Researcher: The target is an Arm DNA-binding domain-containing protein from Acinetobacter, possibly just one domain of it: MAKQSNKLTAKTVKNLEFDENKSNKYSDGGGLYLFTHKNGSKYWRMDYRRPITQKRNTLALGTYPQITLEQARIKRDEVKKM

The starting binder is a nanobody: QVQLVESGGGLVQPRGSLRLSCAASGFDIGGLIISWYRQAPGKEREMVSTIDLLEDETNYSDSVKGRFTISRDNAKNTVYLHMNSLKPEDTAVYYCNANLYLDGPWGQGTQVTVSS

In silico complex, binder last:
């Protein structure tokens, strides 16, 4: 069964802005999401399960646009292989 | 290049207090998750406290809850661990860590020794 991933587009990520009426978390799938902050910055985050302890954890993958959507996806996929 | 530097450790008497600092250079800590860990000789490294700098959420292990407080100073790009009511079992090397991909960055650690 195919997973729902890669849901965002580069255009969407560029144009997303903070909105006080929303969660400001925009999922790409596979635990990866973009967080739009009221300070105007956009942060890549990922929820994952640690491979040894199986505890859930959150990673900060970097800040858009220094980390692009494609780079964030590469980091997500590398974390999931671990 | 990113770097975290721990400082503020030392020798202190039981029931004393210390403030540890985790200063970042080469990157802005905003949007990160910063954690304090400690490791005593012969023991596993254990989480002490965590702050999510994006959502302003803090967490503490049961062994330090009520005695330790984690805080931030964005102007100084620094996270602090305020340790009160110190006990001999708090003796360890304390490390701060940014929860970034590729295990980075880790500091060198700062020794805290609690003895009379």
């Amino acid at each position: 069964m195919a997973k729902q991933s890669n849901k965002l587009t580069a255009k969407t990520v560029k144009n997303l802005e903070f909105d006080e009426n929303k969660s400001n978390k925009y999922s790409d799938g596979g635990g990866l999401y973009l967080f739009t902050h009221k300070n105007g910055s956009k942060y890549w985050r990922m929820d994952y399960r640690r491979p040894i302890t199986q505890k859930r954890n959150t990673l900060a993958l970097g800040t858009y646009p220094q980390i692009t959507l494609e780079q964030a996806r590469i980091k997500r996929d590398e974390v999931k292989k671990m | 290049q990113v770097q975290l530097v721990e400082s503020g450790g030392g020798l202190v008497q039981p029931r004393g207090s210390l403030r540890l600092s985790c200063a970042a250079s080469g990157f802005d800590i905003g949007g990160l998750i910063i954690s304090w860990y400690r490791q005593a000789p012969g023991k596993e490294r254990e989480m002490v406290s965590t702050i999510d700098l994006l959502e302003d959420e803090t967490n503490y292990s049961d062994s330090v809850k009520g005695r330790f407080t984690i805080s931030r100073d964005n102007a100084k790009n620094t996270v602090y661990l305020h340790m009160n009511s110190l006990k001999p079992e708090d003796t360890a090397v304390y490390y701060c860590n940014a929860n970034l991909y590729l295990d980075g960055p880790w500091g060198q650690g700062t020794q805290v020794t609690v003895s009379s």

How does it sit on the target?

Modeller: The predictions give it no reliable placement. All structures and binding effects here are computed estimates, untested by experiment. Residues are numbered consecutively along each chain, without an antibody scheme, and each round is compared with the parent, the best design so far.

Researcher: The first round makes L32E in the binder's CDR1 loop and L54F in CDR2. Neither leucine has known contacts. Is this variant predicted to be a poorer binder than the parent?

Modeller: Yes, a poorer one. It adds a charge and an aromatic ring but still has no settled pose, so contacts cannot explain the loss.

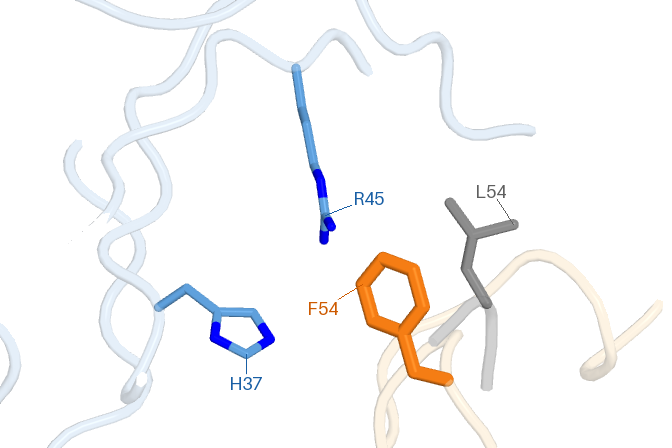
L54F near target H37 and R45, with the old binder laid onto the new pose; in close-ups the old side chain is gray, the new one orange and target residues blue. The close-ups each come from a single predicted structure, whose polar contacts are dashed; some don't hold up in repeat predictions, and the text doesn't count them.

Researcher: Judge L54F alone, on the same unplaced parent: does predicted binding drop?

Modeller: Yes, it drops. The pose stays uncertain, but the ring is evidently unhelpful even without L32E.

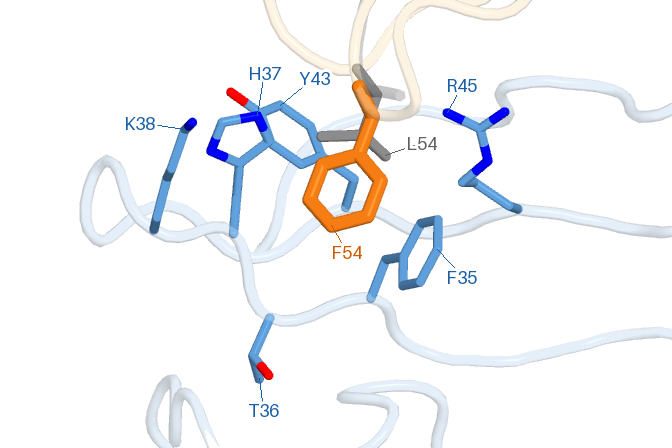
L54F with target F35, H37, Y43 and R45.

Researcher: Take I33S in CDR1 with D52I and L54N in CDR2, all at positions without established partners. Do they favour binding or disfavour it?

Modeller: They are predicted to disfavour it. Two hydrophobic side chains turn polar and an acid turns hydrophobic, but with no dependable pose I cannot single out a cause.

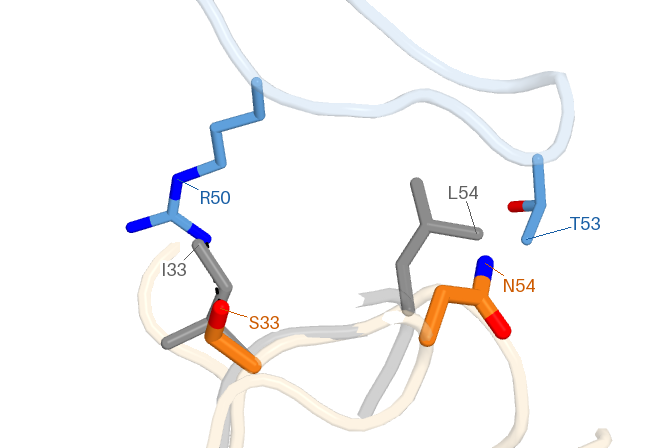
L54N and I33S near target R50 and T53, with the old binder laid onto the new pose.

Researcher: Next come D52E and, in CDR3, L100Q and Y101R, again with no contacts to go on. True or false: this variant would outperform the parent.

Modeller: False, it is expected to underperform. A longer acid and a more polar CDR3 leave its placement unresolved.

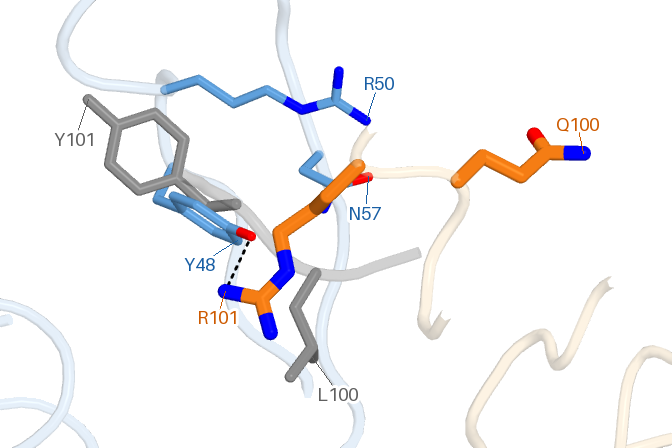
Y101R and L100Q near target Y48, R50 and N57, with the old binder laid onto the new pose.

Researcher: D52S, N99Y and Y101M remove the CDR2 aspartate and shift CDR3's tyrosine, still on the unplaced parent. Is this a poorer binder?

Modeller: Yes, poorer in the prediction, and no clear pose emerges. Every round replacing binder D52 or Y101 has lost so far, though always alongside other replacements.

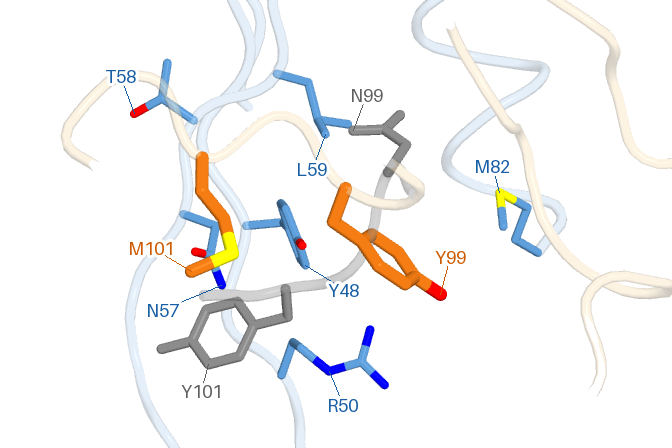
N99Y and Y101M near target Y48, R50, N57 and L59, with the old binder laid onto the new pose.

Researcher: Judge E55M, replacing a CDR2 glutamate with no assigned partner: does binding drop?

Modeller: No, predicted binding holds steady. The position seems to tolerate losing its charge, but the pose remains uncertain and the starting design stays the parent.

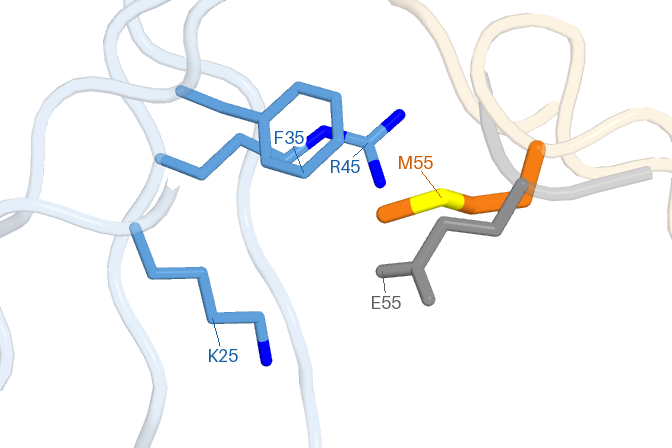
E55M with target K25, F35 and R45.

Researcher: I33V in CDR1 and L100I in CDR3 alter two hydrophobic residues whose contacts are unknown. Do they favour binding or disfavour it?

Modeller: The models say they favour it, and a credible pose appears. Binder V33 grazes target R45 and T58, while I100 brushes target L59 and A60, all on strands. Such light contacts explain little. Both new residues are beta-branched and may suit an extended backbone, but I cannot separate their effects. Both go into the new parent.

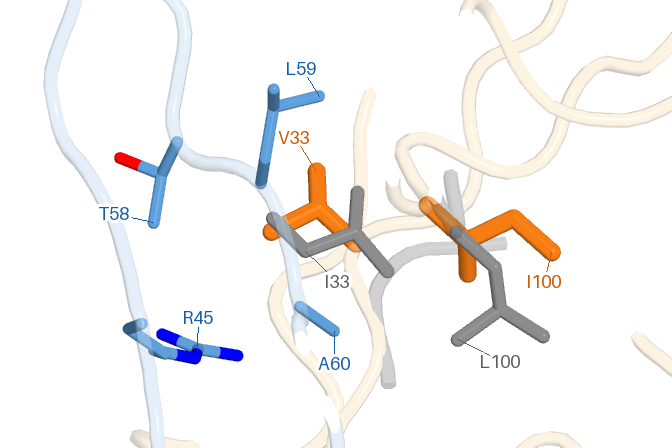
I33V and L100I with target R45, T58, L59 and A60.

Researcher: In that pose, binder Y101 makes a backbone hydrogen bond with target A60, rests against L61 and the helix residues K75, E78 and V79, and hydrogen-bonds to E78. True or false: Y101F would outperform the parent.

Modeller: False, it is predicted to underperform, and the pose becomes unreliable again. Only the hydroxyl is removed, so its bond to target E78 probably helps anchor the ring.

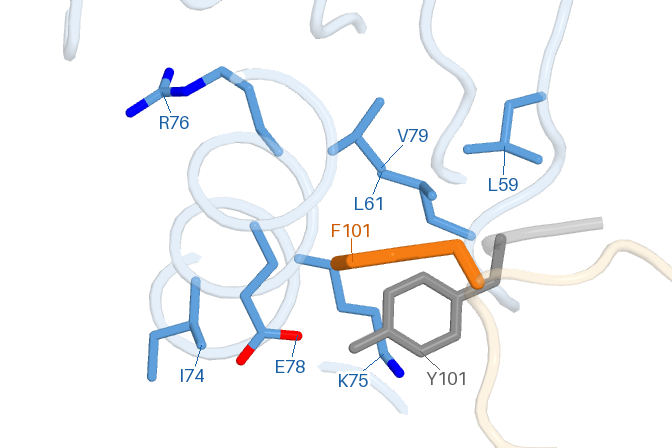
Y101F with target L61, K75, E78 and V79.

Researcher: Binder N99, also in CDR3, pairs its backbone with that of target A60. Is N99Q a poorer binder?

Modeller: No, a better one by prediction. Q99 keeps that pairing and adds a hydrogen bond to the backbone of target T58. The extra methylene plausibly lets the amide reach the strand. Q99 is carried forward.

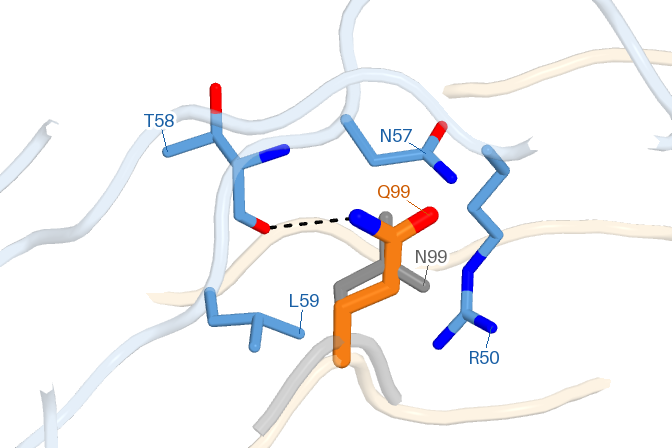
N99Q with target R50, N57, T58 and L59.

Researcher: Binder G31 in CDR1 hydrogen-bonds through its backbone to target R45. Judge G31P: does binding drop?

Modeller: No, computed binding climbs. P31 retains the bond and lays its ring against target Y43. Proline offers a nonpolar surface that glycine lacks and may also stiffen the loop. It joins the parent.

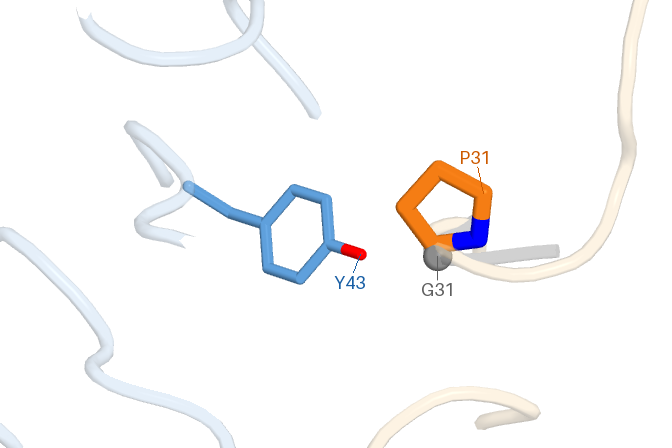
G31P with target Y43.

Researcher: Binder L32 skims target R45 and A60, while L54 nestles against target F35, H37, Y43 and R45. Do L32V and L54F together favour binding or disfavour it?

Modeller: They strongly disfavour it in the models. V32 just reaches A60, and F54 meets the same residues as the leucine did. However, binder P31 loses its bond to target R45, and binder E55 loses both its salt bridge to R45 and its packing on target F35. The larger ring may be pushing its neighbours off the sheet, though this pair cannot establish that.

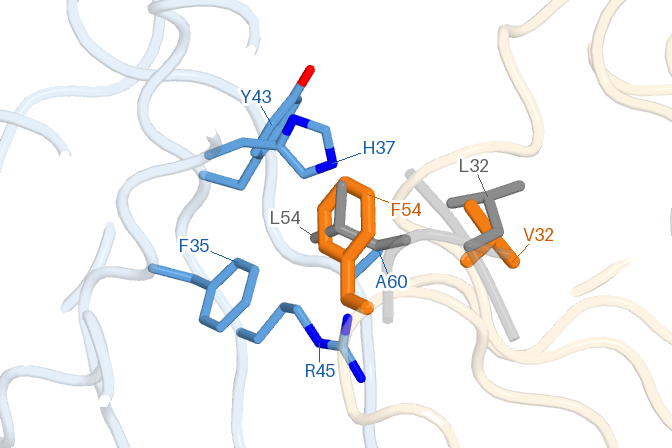
L54F and L32V with target F35, H37, Y43, R45 and A60.

Researcher: True or false: L32V alone, shortening that lightly touching leucine, would outperform the parent.

Modeller: False, the two are predicted to tie, so the parent stands. V32 keeps only a glancing contact with target A60. Since that costs little, the previous large loss points to L54F, which also lost by itself earlier.

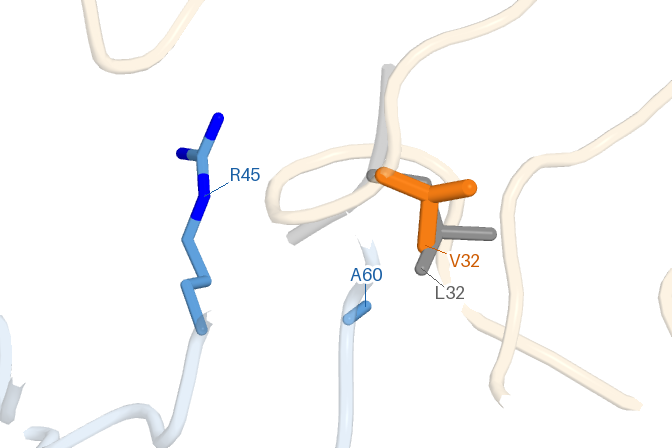
L32V with target R45 and A60.

Researcher: Binder E55 now has defined partners: salt bridges with target K25 and R45, and packing on F35. Is E55M a poorer binder here?

Modeller: No, an equivalent one in the prediction. M55 gives up the salt bridges and lies against target K25 and F35. Nonpolar contact perhaps offsets the lost charge pairing. The parent is unchanged.

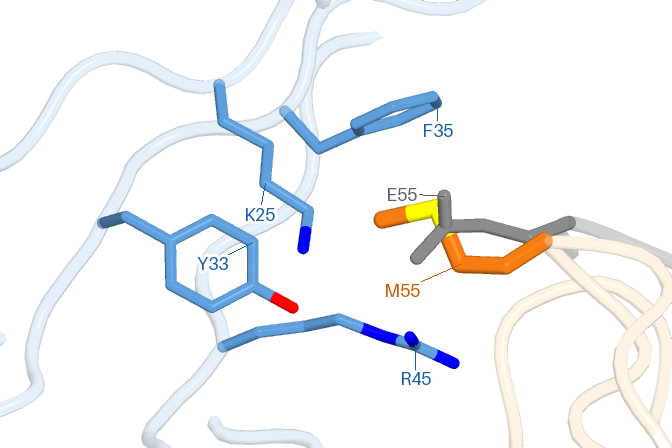
E55M with target K25, Y33, F35 and R45.

Researcher: Combine L32V and E55M with D103P, which replaces a CDR3 aspartate that has no consistent target contact. Judge this variant: does binding drop?

Modeller: No, it is predicted to climb, and all three are kept. V32 brushes target A60, M55 rests on target F35, and P103 likewise has no steady partner. Binder Q99 actually loses its bond to target T58, and Y101 its packing on target E78, so contacts do not explain the gain. Proline may restrain CDR3, but it is never tried alone, and the combination could be what matters.

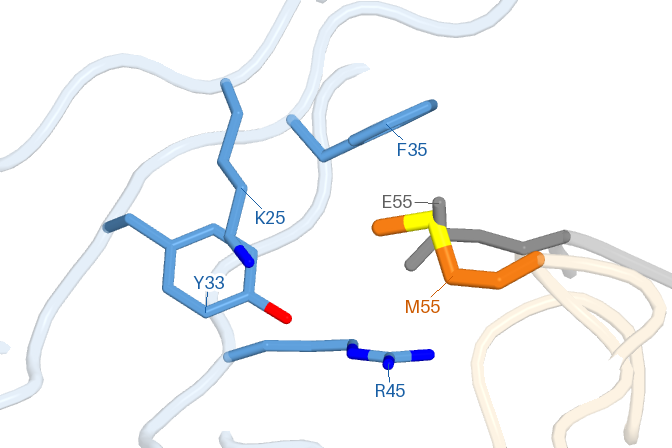
E55M with target K25, Y33, F35 and R45.

Researcher: Consider P31G, Q99R and Y101L. Binder P31 touches target Y43 and R45, Q99 pairs with target A60, and Y101 holds target A60, L61 and the helix. Do these replacements favour binding or disfavour it?

Modeller: They are expected to disfavour it. G31 keeps the R45 bond but leaves Y43. R99 keeps the A60 pairing and adds a hydrogen bond to target N57. L101 merely grazes target L59, although binder L102 now settles against target V79. Earlier single replacements suggest that losing the proline and tyrosine both hurt; the arginine's own effect is unclear.

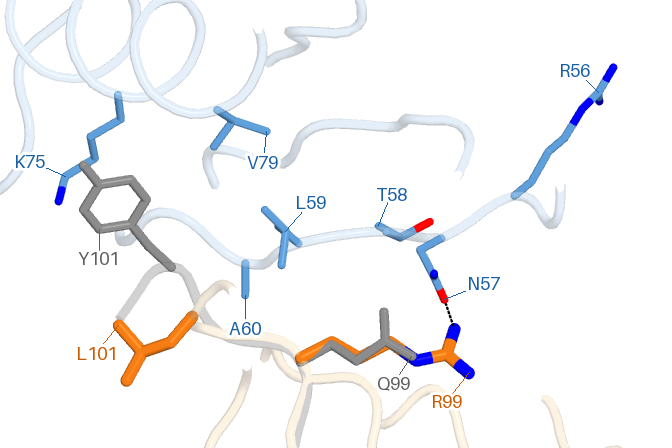
Q99R and Y101L with target N57, L59, A60, K75 and V79.

Researcher: Binder G30 in CDR1 has no lasting contact with the target. True or false: G30I would outperform the parent.

Modeller: True, it is predicted to outperform it. I30 packs against target H37 and Y43, probably covering aromatic surface that glycine leaves bare and extending the patch beside binder P31. It enters the parent.

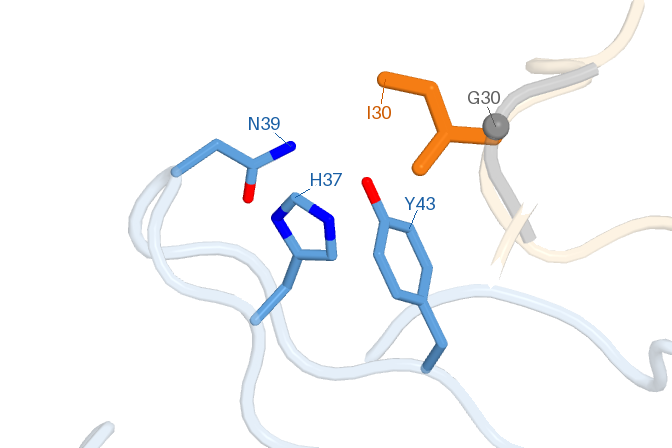
G30I with target H37, N39 and Y43.

Researcher: Binder V33 now sits against target T58, and L102 in CDR3 just reaches target M82. Is a variant with V33D and L102V a poorer binder?

Modeller: Yes, poorer by prediction. D33 only skims target R45 and T58, with no salt bridge, while V102 packs on target L59 and M82. Placing an uncompensated charge where valine packed may outweigh that new contact, but neither replacement is isolated.

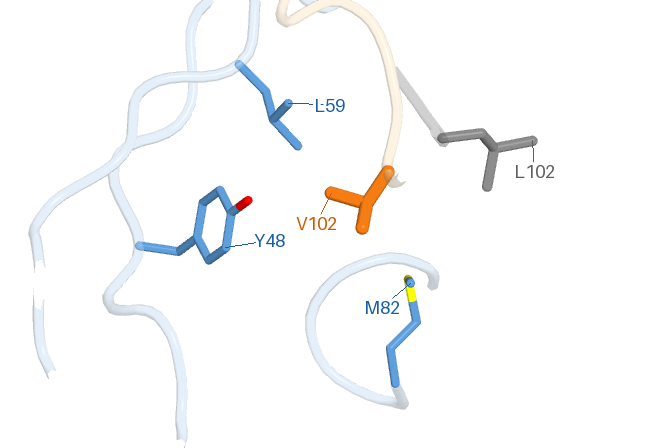
L102V near target Y48, L59 and M82, with the old binder laid onto the new pose.

Researcher: Which design is best overall?

Modeller: The one carrying G30I, G31P, L32V, I33V, E55M, N99Q, L100I and D103P. It has a confidently modelled interface and is predicted to bind far better than the start.

Its sequence is: QVQLVESGGGLVQPRGSLRLSCAASGFDIIPVVISWYRQAPGKEREMVSTIDLLMDETNYSDSVKGRFTISRDNAKNTVYLHMNSLKPEDTAVYYCNAQIYLPGPWGQGTQVTVSS

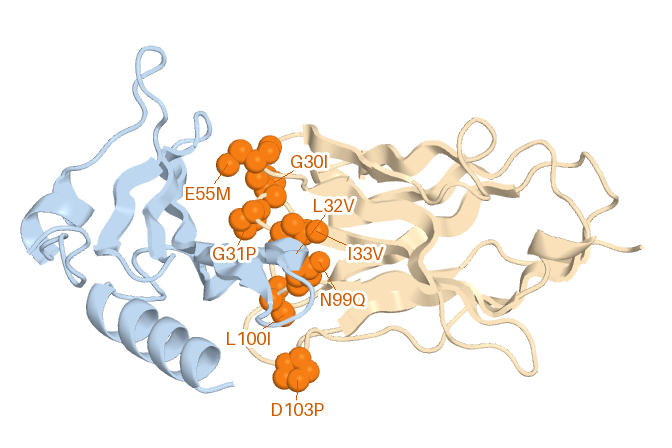
The whole final complex, with the target pale blue, the binder pale orange and side chains that differ from the start as orange spheres.

Researcher: What does this target want from a binder?

Modeller: The predictions favour nonpolar cover for the target's F35, H37 and Y43, supplied by binder I30, P31, L54 and M55, although glutamate does about as well at 55 when compared alone. Polar contacts accompany that packing: binder D28 hydrogen-bonds to target Y43, while target R45 takes a salt bridge from binder D52 and a hydrogen bond from the backbone of P31.

They also favour CDR3 pairing with the target's strand at A60 through the backbones of Q99 and Y101. Position 101 wants tyrosine, with a ring for target L61, K75 and V79 and a hydroxyl for E78. Glutamine is preferred to asparagine at 99, and a small hydrophobic residue at 33 fits against target T58.

The models argue against phenylalanine at binder 54, losing the hydroxyl at 101, and glycine at 30 or 31. More tentatively, since these changes come only in combinations, they discourage replacing D52 or putting a polar or charged residue at 33.